# Minibinder variants against a SnoaL-like domain-containing protein

Target, a SnoaL-like domain-containing protein: MSPKEIIEQFVEAFNKADYNSLANLYATDAINHQVAEGPITGRENIRKMFKLAFETADMICIVENIFEDNEWGILEWKDPLGLRGCGLFHIKRGKIAFQRGYWDKLSFLRLHNLPLPTK

Starting minibinder, 93 residues: SSEDDPEFRKELQEMLREARPHYPSLLHQIFIQAAIEAFDNPAVRKALLEEMPGIYGVTLESLKNEEILKEVLRAVAKAKRALGLPLLILTQI

Folding the sequences together gives this model.
Amino acid sequence: MSPKEIIEQFVEAFNKADYNSLANLYATDAINHQVAEGPITGRENIRKMFKLAFETADMICIVENIFEDNEWGILEWKDPLGLRGCGLFHIKRGKIAFQRGYWDKLSFLRLHNLPLPTK
Amino acid sequence: SSEDDPEFRKELQEMLREARPHYPSLLHQIFIQAAIEAFDNPAVRKALLEEMPGIYGVTLESLKNEEILKEVLRAVAKAKRALGLPLLILTQI
């Protein structure tokens, strides 16, 4: 499957809160690196993170654009509250080997009434 | 001792605020904050007691156990969903 097809499957599973199908899109030793938070390494740690997130929040991804170049895909997204972000996905052997998410942490903190970090 | 007991609401909110530094990740911070804010809503408090009858036994020390915190957060989420009040966030993409 192309990177774009993998990202489309990612968004479908994400919007169903299907954390098992999401986790299975990742390689066993994959990295999900959200720049605002830090990296999570390993499919099983990524599964646990999605499980907690879907159990405690209503996460909805609205696709703005999907781009691909060779083994790389880019998902530009929006949420229902107007937060925007961009995820890079490196696909190897039909699995997500590496993911990096870029979204503005200050905007996120303000949107959700969280205090600014001291560091 | 009713679901509208303002002292129980304040006590639980304060315990969540005091437990929050124990969980520095952004994901925990957003969920704990959402729970604190949800306790301002009497309908959520009533629904929460149905989702987690043992919540009266929750203590600050017990909230430092991640599994007990998760149980509280899940119960709040279920109570909010039952009332059509979703917590709309997006991370991990």

The site centred on a hydrophobic pocket lined by the target's Phe10, Phe14, Cys61, Leu75 and Trp77. The binder's C-terminal tail, residues 86–93, ran past the target loop around Ala57 and Asp58 and ended in this pocket. Binder helix 2 lay between the target helix bearing Leu52 and Thr56 and a second patch around Phe108, His112 and Leu114. Binder helix 5 also rested against the Leu52 helix.

All structures and outcomes here were computed predictions, and none was tested experimentally. Each variant was built on the best design so far, called the incumbent, and compared with it.

## Ile93→Glu

Under Ile93→Glu, predicted affinity for the target held steady. At the tip of the tail, glutamate kept contact with the target's Phe10 and Trp77 but lost Phe14, Cys61 and Leu75. It hydrogen-bonded to Trp77, and its backbone bonded to target Asn32 and Gln99 instead of Gln34. These polar contacts may have offset the lost packing. The starting design remained the incumbent.

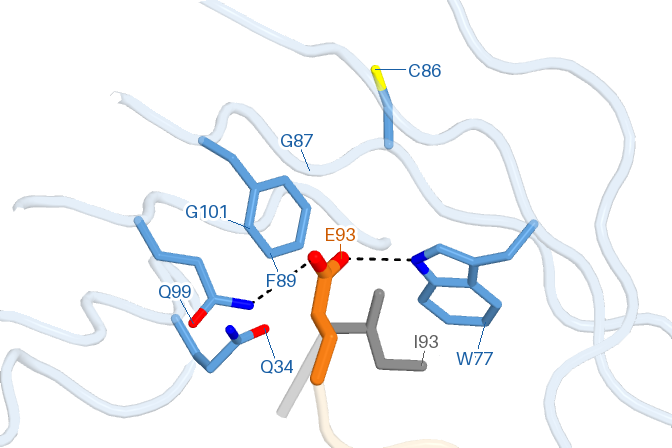
Ile93→Glu, with the old side chain in gray, the new one in orange and target residues, including Gln34, Trp77 and Gln99, in blue. Each close-up shows one of several predicted models, with close polar atoms joined by dashes; only those that persist from model to model count as bonds in the text.

## Leu87→Arg

Leu87→Arg gave a binder predicted to be on par with the incumbent. In the loop leading into the tail, arginine still lay against target Ala57 and formed a salt bridge with Asp58. Backbone pairing with Asp58 shifted to binder Leu88. This exchange brought no apparent net gain, and the mutation was dropped.

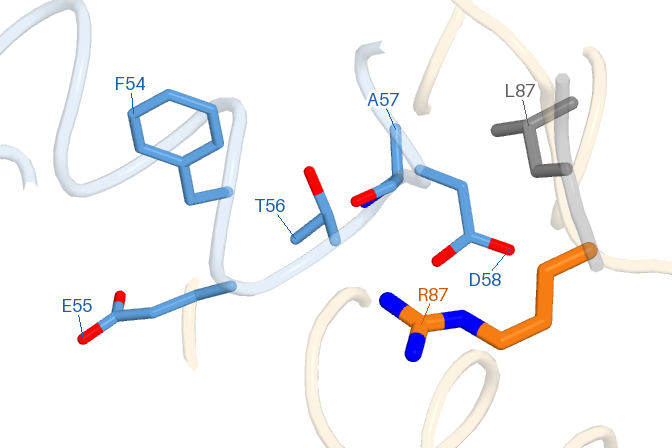
Leu87→Arg beside target residues Phe54 through Asp58.

## Leu90→Val

Once Leu90→Val was in the sequence, computed affinity was higher. Leucine had reached from the tail's short strand to the target's Phe14, Ile60, Cys61, Trp77 and Asp79. Valine instead sat against Ala57 and Phe108 and paired its backbone with that of Asp58. Binder Leu88 also paired with Asp58, while binder Ile89 gained target Pro80 and Leu81.

Valine's β-branched side chain favors an extended backbone, which may have helped the strand align with the target loop. This variant became the incumbent.

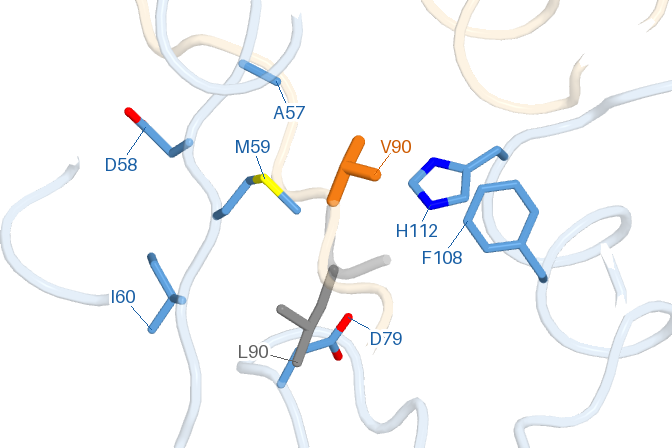
Leu90→Val with target Ala57, Asp58, Ile60 and Phe108.

## Ile93→Ser

The Ile93→Ser variant was predicted to be a weaker binder than the incumbent. Isoleucine had contacted the target's Phe10, Phe14, Cys61, Leu75, Trp77 and Phe89, of which serine retained only Trp77. So small a polar side chain probably left the pocket underfilled, and Ile93 stayed.

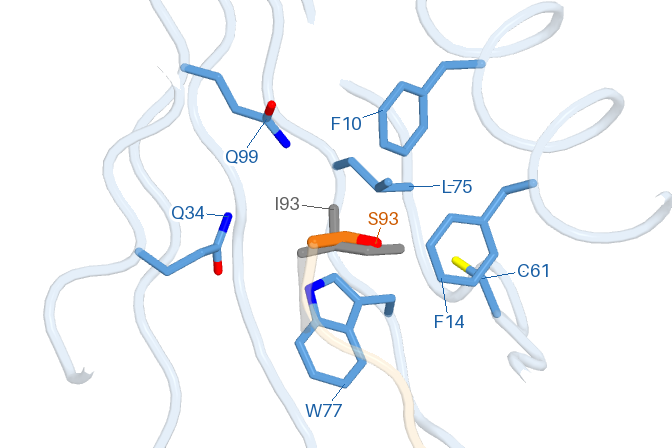
Ile93→Ser among target Phe10, Phe14, Leu75 and Trp77.

## Phe31→Leu

With Phe31→Leu, the prediction was that the binder might well hold the target more avidly. On helix 2, phenylalanine had touched target Leu52, Ala53, Thr56 and Ala57. Leucine kept Leu52 and Thr56, and the neighbouring binder Ile30 regained contact with target Leu114. A less bulky side chain may have let the helix settle more comfortably. The mutation was carried forward alongside Val90.

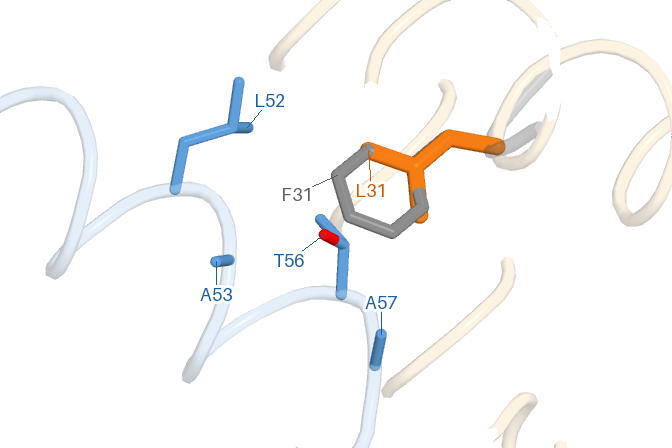
Phe31→Leu facing target Leu52, Ala53, Thr56 and Ala57.

## Leu27→Asp

Under Leu27→Asp, modelled affinity went down sharply. This helix 2 leucine had rested on target Ala53, with its backbone hydrogen-bonded to target Glu37. Aspartate lost both interactions and put a negative charge near that glutamate. Repulsion and the cost of burying a carboxylate probably compounded the lost packing, and Leu27 was retained.

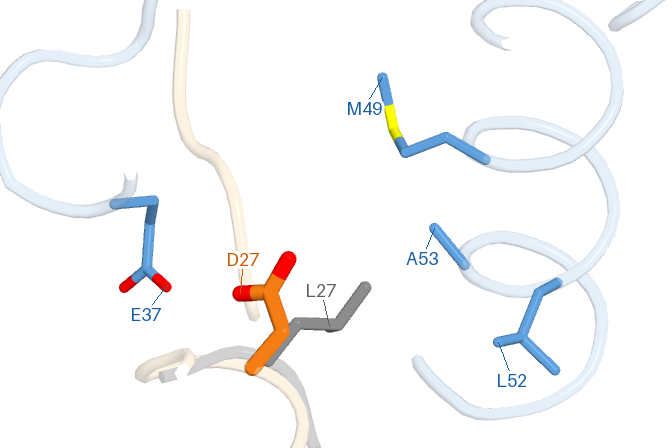
Leu27→Asp near target Glu37, Met49 and Ala53.

## Ile93→Trp

For Ile93→Trp, the predicted outcome was looser binding than the incumbent's. Tryptophan gave up isoleucine's pocket contacts and lay against target Glu37, Met49, Met59 and Phe108 instead. The indole was probably too large for the space isoleucine had filled. Although binder Val90 and Thr91 picked up contacts, the variant was set aside.

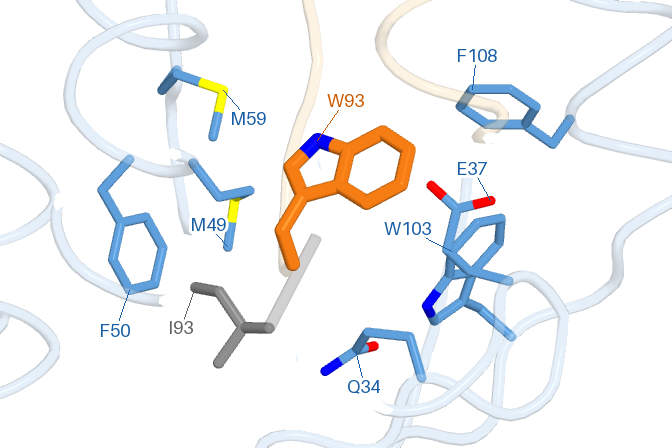
Ile93→Trp, with the old binder overlaid on the new pose, near target Glu37, Met49, Met59 and Phe108.

## Gln92→Ser

Once Gln92→Ser was in place, expected affinity was lower. Both versions of this penultimate binder residue touched target Trp103, and no other contacts changed, so the contacts did not explain the decline. The incumbent kept Gln92.

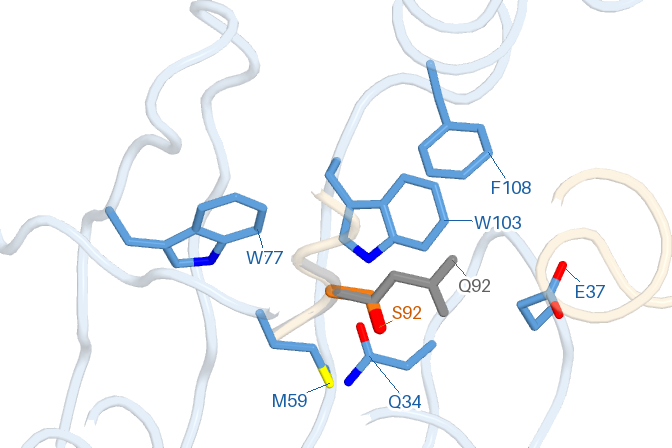
Gln92→Ser with target Gln34, Glu37 and Trp103.

## Leu27→His

The Leu27→His variant was modelled as a weaker binder than the incumbent. Histidine preserved both the contact with target Ala53 and the backbone hydrogen bond to target Glu37, leaving no obvious loss. Taken with the aspartate result, this suggested that the position preferred a nonpolar side chain. The mutation was not kept.

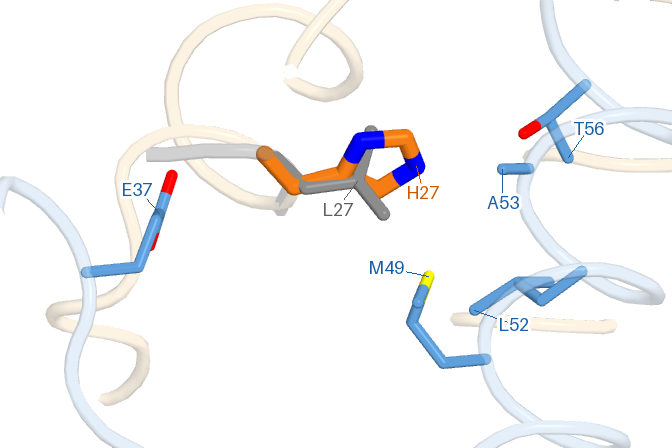
Leu27→His beside target Glu37, Leu52 and Ala53.

## Gln92→Arg

With Gln92→Arg, the binder was expected to bind much as before. Arginine kept target Trp103, reached Phe108 and formed a salt bridge with target Glu37. Meanwhile, binder Leu26 and Leu27 lost their backbone hydrogen bonds to that same glutamate. The new salt bridge may simply have competed with existing interactions, and the incumbent stood.

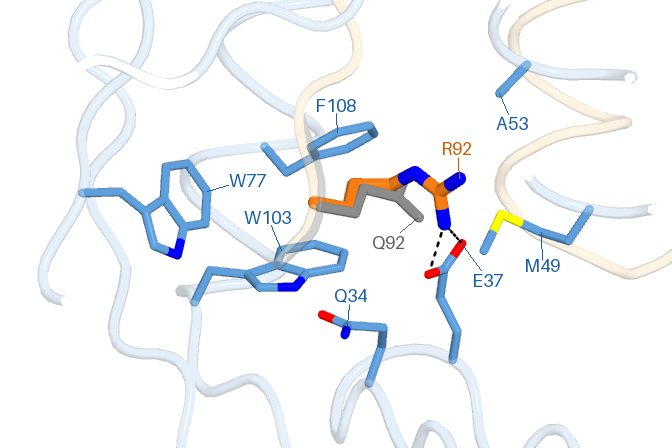
Gln92→Arg with target Glu37, Trp103 and Phe108.

## Leu31→Ala

Under Leu31→Ala, predicted affinity fell. Alanine lost target Leu52 and only grazed Thr56, while binder Leu27 lost its backbone bond to target Glu37. A methyl group seemed too short to span the gap between the binder and target helices, so Leu31 stayed.

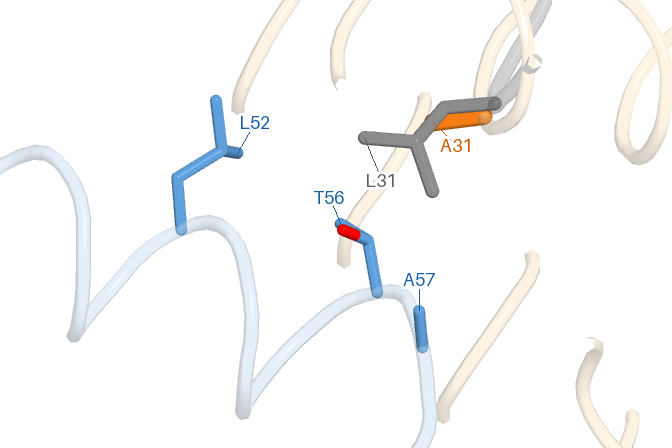
Leu31→Ala opposite target Leu52, Thr56 and Ala57.

## Lys70→Tyr and Arg81→Asn

Together, Lys70→Tyr and Arg81→Asn left predicted binding about level with the incumbent's. Both positions lay on binder helix 5. Lysine had touched only target Leu52, whereas tyrosine also covered Glu55 and Thr56 and hydrogen-bonded to Lys51 and Glu55. Arginine had brushed target Phe54, Ala57 and Asp58, and asparagine made no lasting contact. This variant alone could not separate the two effects, and neither mutation was adopted.

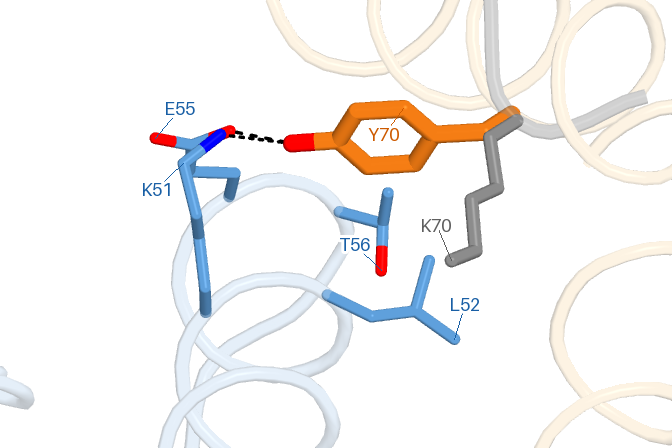
Lys70→Tyr with target Lys51, Leu52, Glu55 and Thr56.

## Ile93→Lys

Once Ile93→Lys was introduced, computed affinity was far lower. Lysine still lay against target Phe10, Phe14, Cys61 and Trp77, but lost Leu75 and Phe89, along with its backbone hydrogen bonds to Gln34 and Trp77. The likely cost was a charge buried without a partner. Glutamate, tolerated here in the starting design, had at least found a side-chain hydrogen bond. Ile93 was retained.

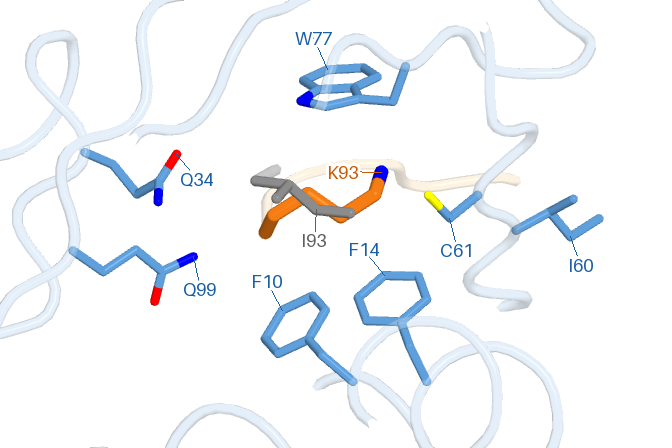
Ile93→Lys among target Phe10, Phe14, Cys61 and Trp77.

## Leu31→Tyr

The Leu31→Tyr variant was predicted to bind more weakly than the incumbent. Tyrosine kept target Leu52 and Thr56 and added Ala57, which phenylalanine had also touched. Since leucine outranked both aromatics as well as alanine, a medium aliphatic side chain appeared to fit best. The incumbent was unchanged.

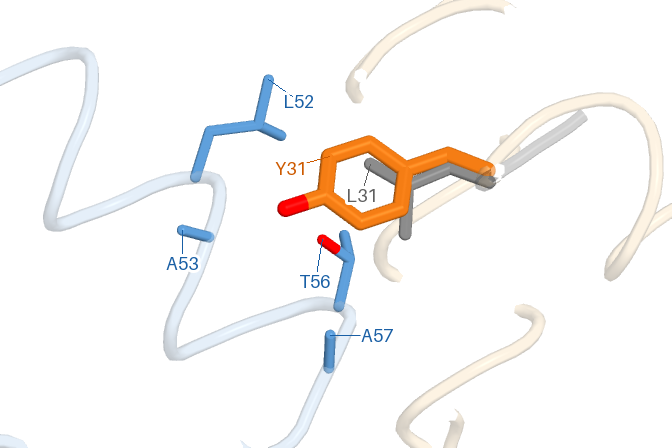
Leu31→Tyr facing target Leu52, Ala53, Thr56 and Ala57.

## Ile30→Ala and Leu88→Pro

With Ile30→Ala and Leu88→Pro, modelling suggested that the binder might well bind more avidly. On helix 2, alanine kept target Phe108 and His112 but released Leu114. Nearby, binder Arg20 reached target Pro115, binder Gln33 touched target Asn113, and the binder's own Glu37 hydrogen-bonded to Asn113. In the tail, proline traded target His112 for Ala57 and preserved the backbone pairing with Asp58.

Alanine may have let the target's Asn113 loop approach, and proline may have stiffened the tail in its bound shape. Neither was tried alone, so the gain could be assigned only to the pair. Both were carried forward.

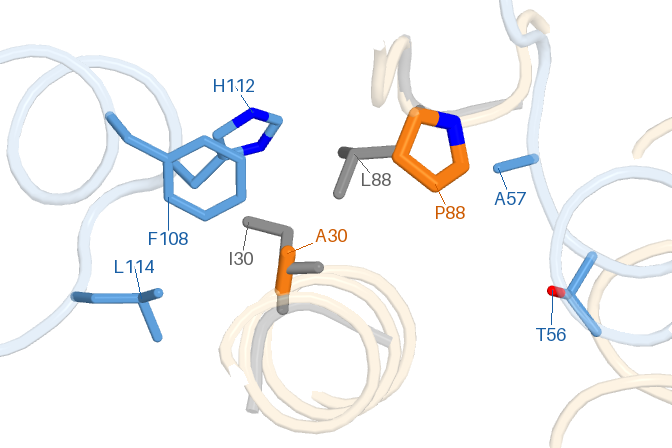
Ile30→Ala and Leu88→Pro with target Ala57, Phe108, His112 and Leu114.

## Arg20→Met

Under Arg20→Met, modelled affinity stayed about the same. This helix 1 position exchanged contact with target Pro115 for Leu114. Either long side chain could apparently supply modest packing at the edge of the site, and Arg20 was kept.

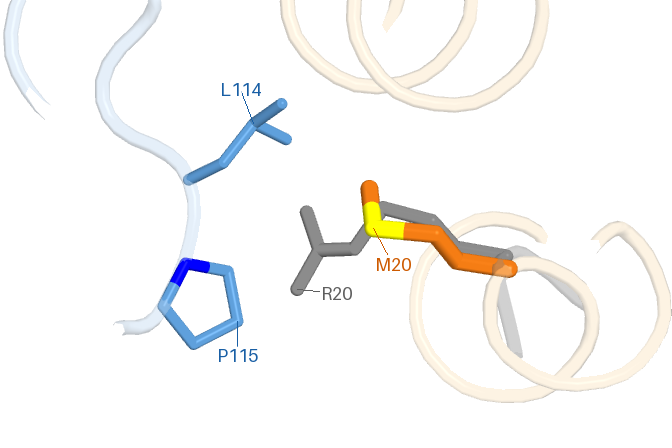
Arg20→Met beside target Leu114 and Pro115.

## Arg81→Asn

On its own, Arg81→Asn gave predicted binding comparable to the incumbent's. Arginine had hydrogen-bonded to the backbone of target Phe54, whereas the shorter asparagine found no stable partner. That bond therefore seemed to contribute little, consistent with the earlier helix 5 double mutation. The change was not adopted.

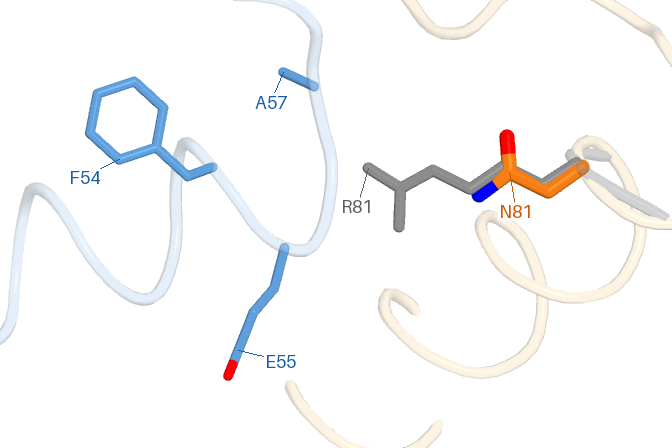
Arg81→Asn near target Phe54, Glu55 and Ala57.

## His28→Arg

Once His28→Arg was in the sequence, expected affinity was essentially unchanged. Histidine on helix 2 had leaned on target Leu52, which arginine only skimmed. The contact was probably peripheral, and His28 stayed.

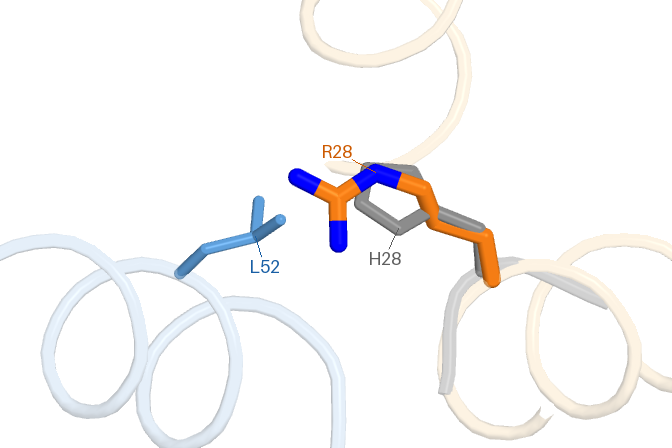
His28→Arg beside target Leu52.

## Overall best design

The best design combined Ile30→Ala, Phe31→Leu, Leu88→Pro and Leu90→Val. It was predicted to bind far better than the start, and its interface was modelled with confidence.

Final sequence: SSEDDPEFRKELQEMLREARPHYPSLLHQALIQAAIEAFDNPAVRKALLEEMPGIYGVTLESLKNEEILKEVLRAVAKAKRALGLPLPIVTQI

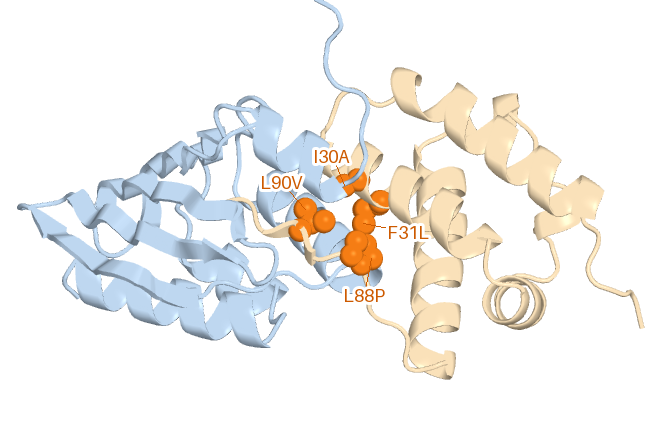
The final complex, with the target in pale blue, the binder in pale orange and side chains differing from the start as orange spheres.

## What the predictions favored

The predictions favored a tail that filled the target's hydrophobic pocket and paired its backbone with target Asp58. Isoleucine suited binder position 93, where serine and tryptophan fared worse and lysine far worse. Glutamate broke even, but was tried only in the starting design. Valine was preferred to leucine at 90, and position 92 did better with a long polar side chain, glutamine or arginine, than with serine.

On binder helix 2, the predictions favored leucine at both 27 and 31. Substitutions to avoid were polar residues at 27, especially an acid next to target Glu37, and aromatic or very small residues at 31. Alanine at 30 and proline at 88 were favored as a pair.

Binder positions 20, 28, 70, 81 and 87 tolerated the mutations tried, and added salt bridges brought no predicted gain. Affinity appeared to depend more on well-sized nonpolar side chains and backbone pairing than on extra contacts.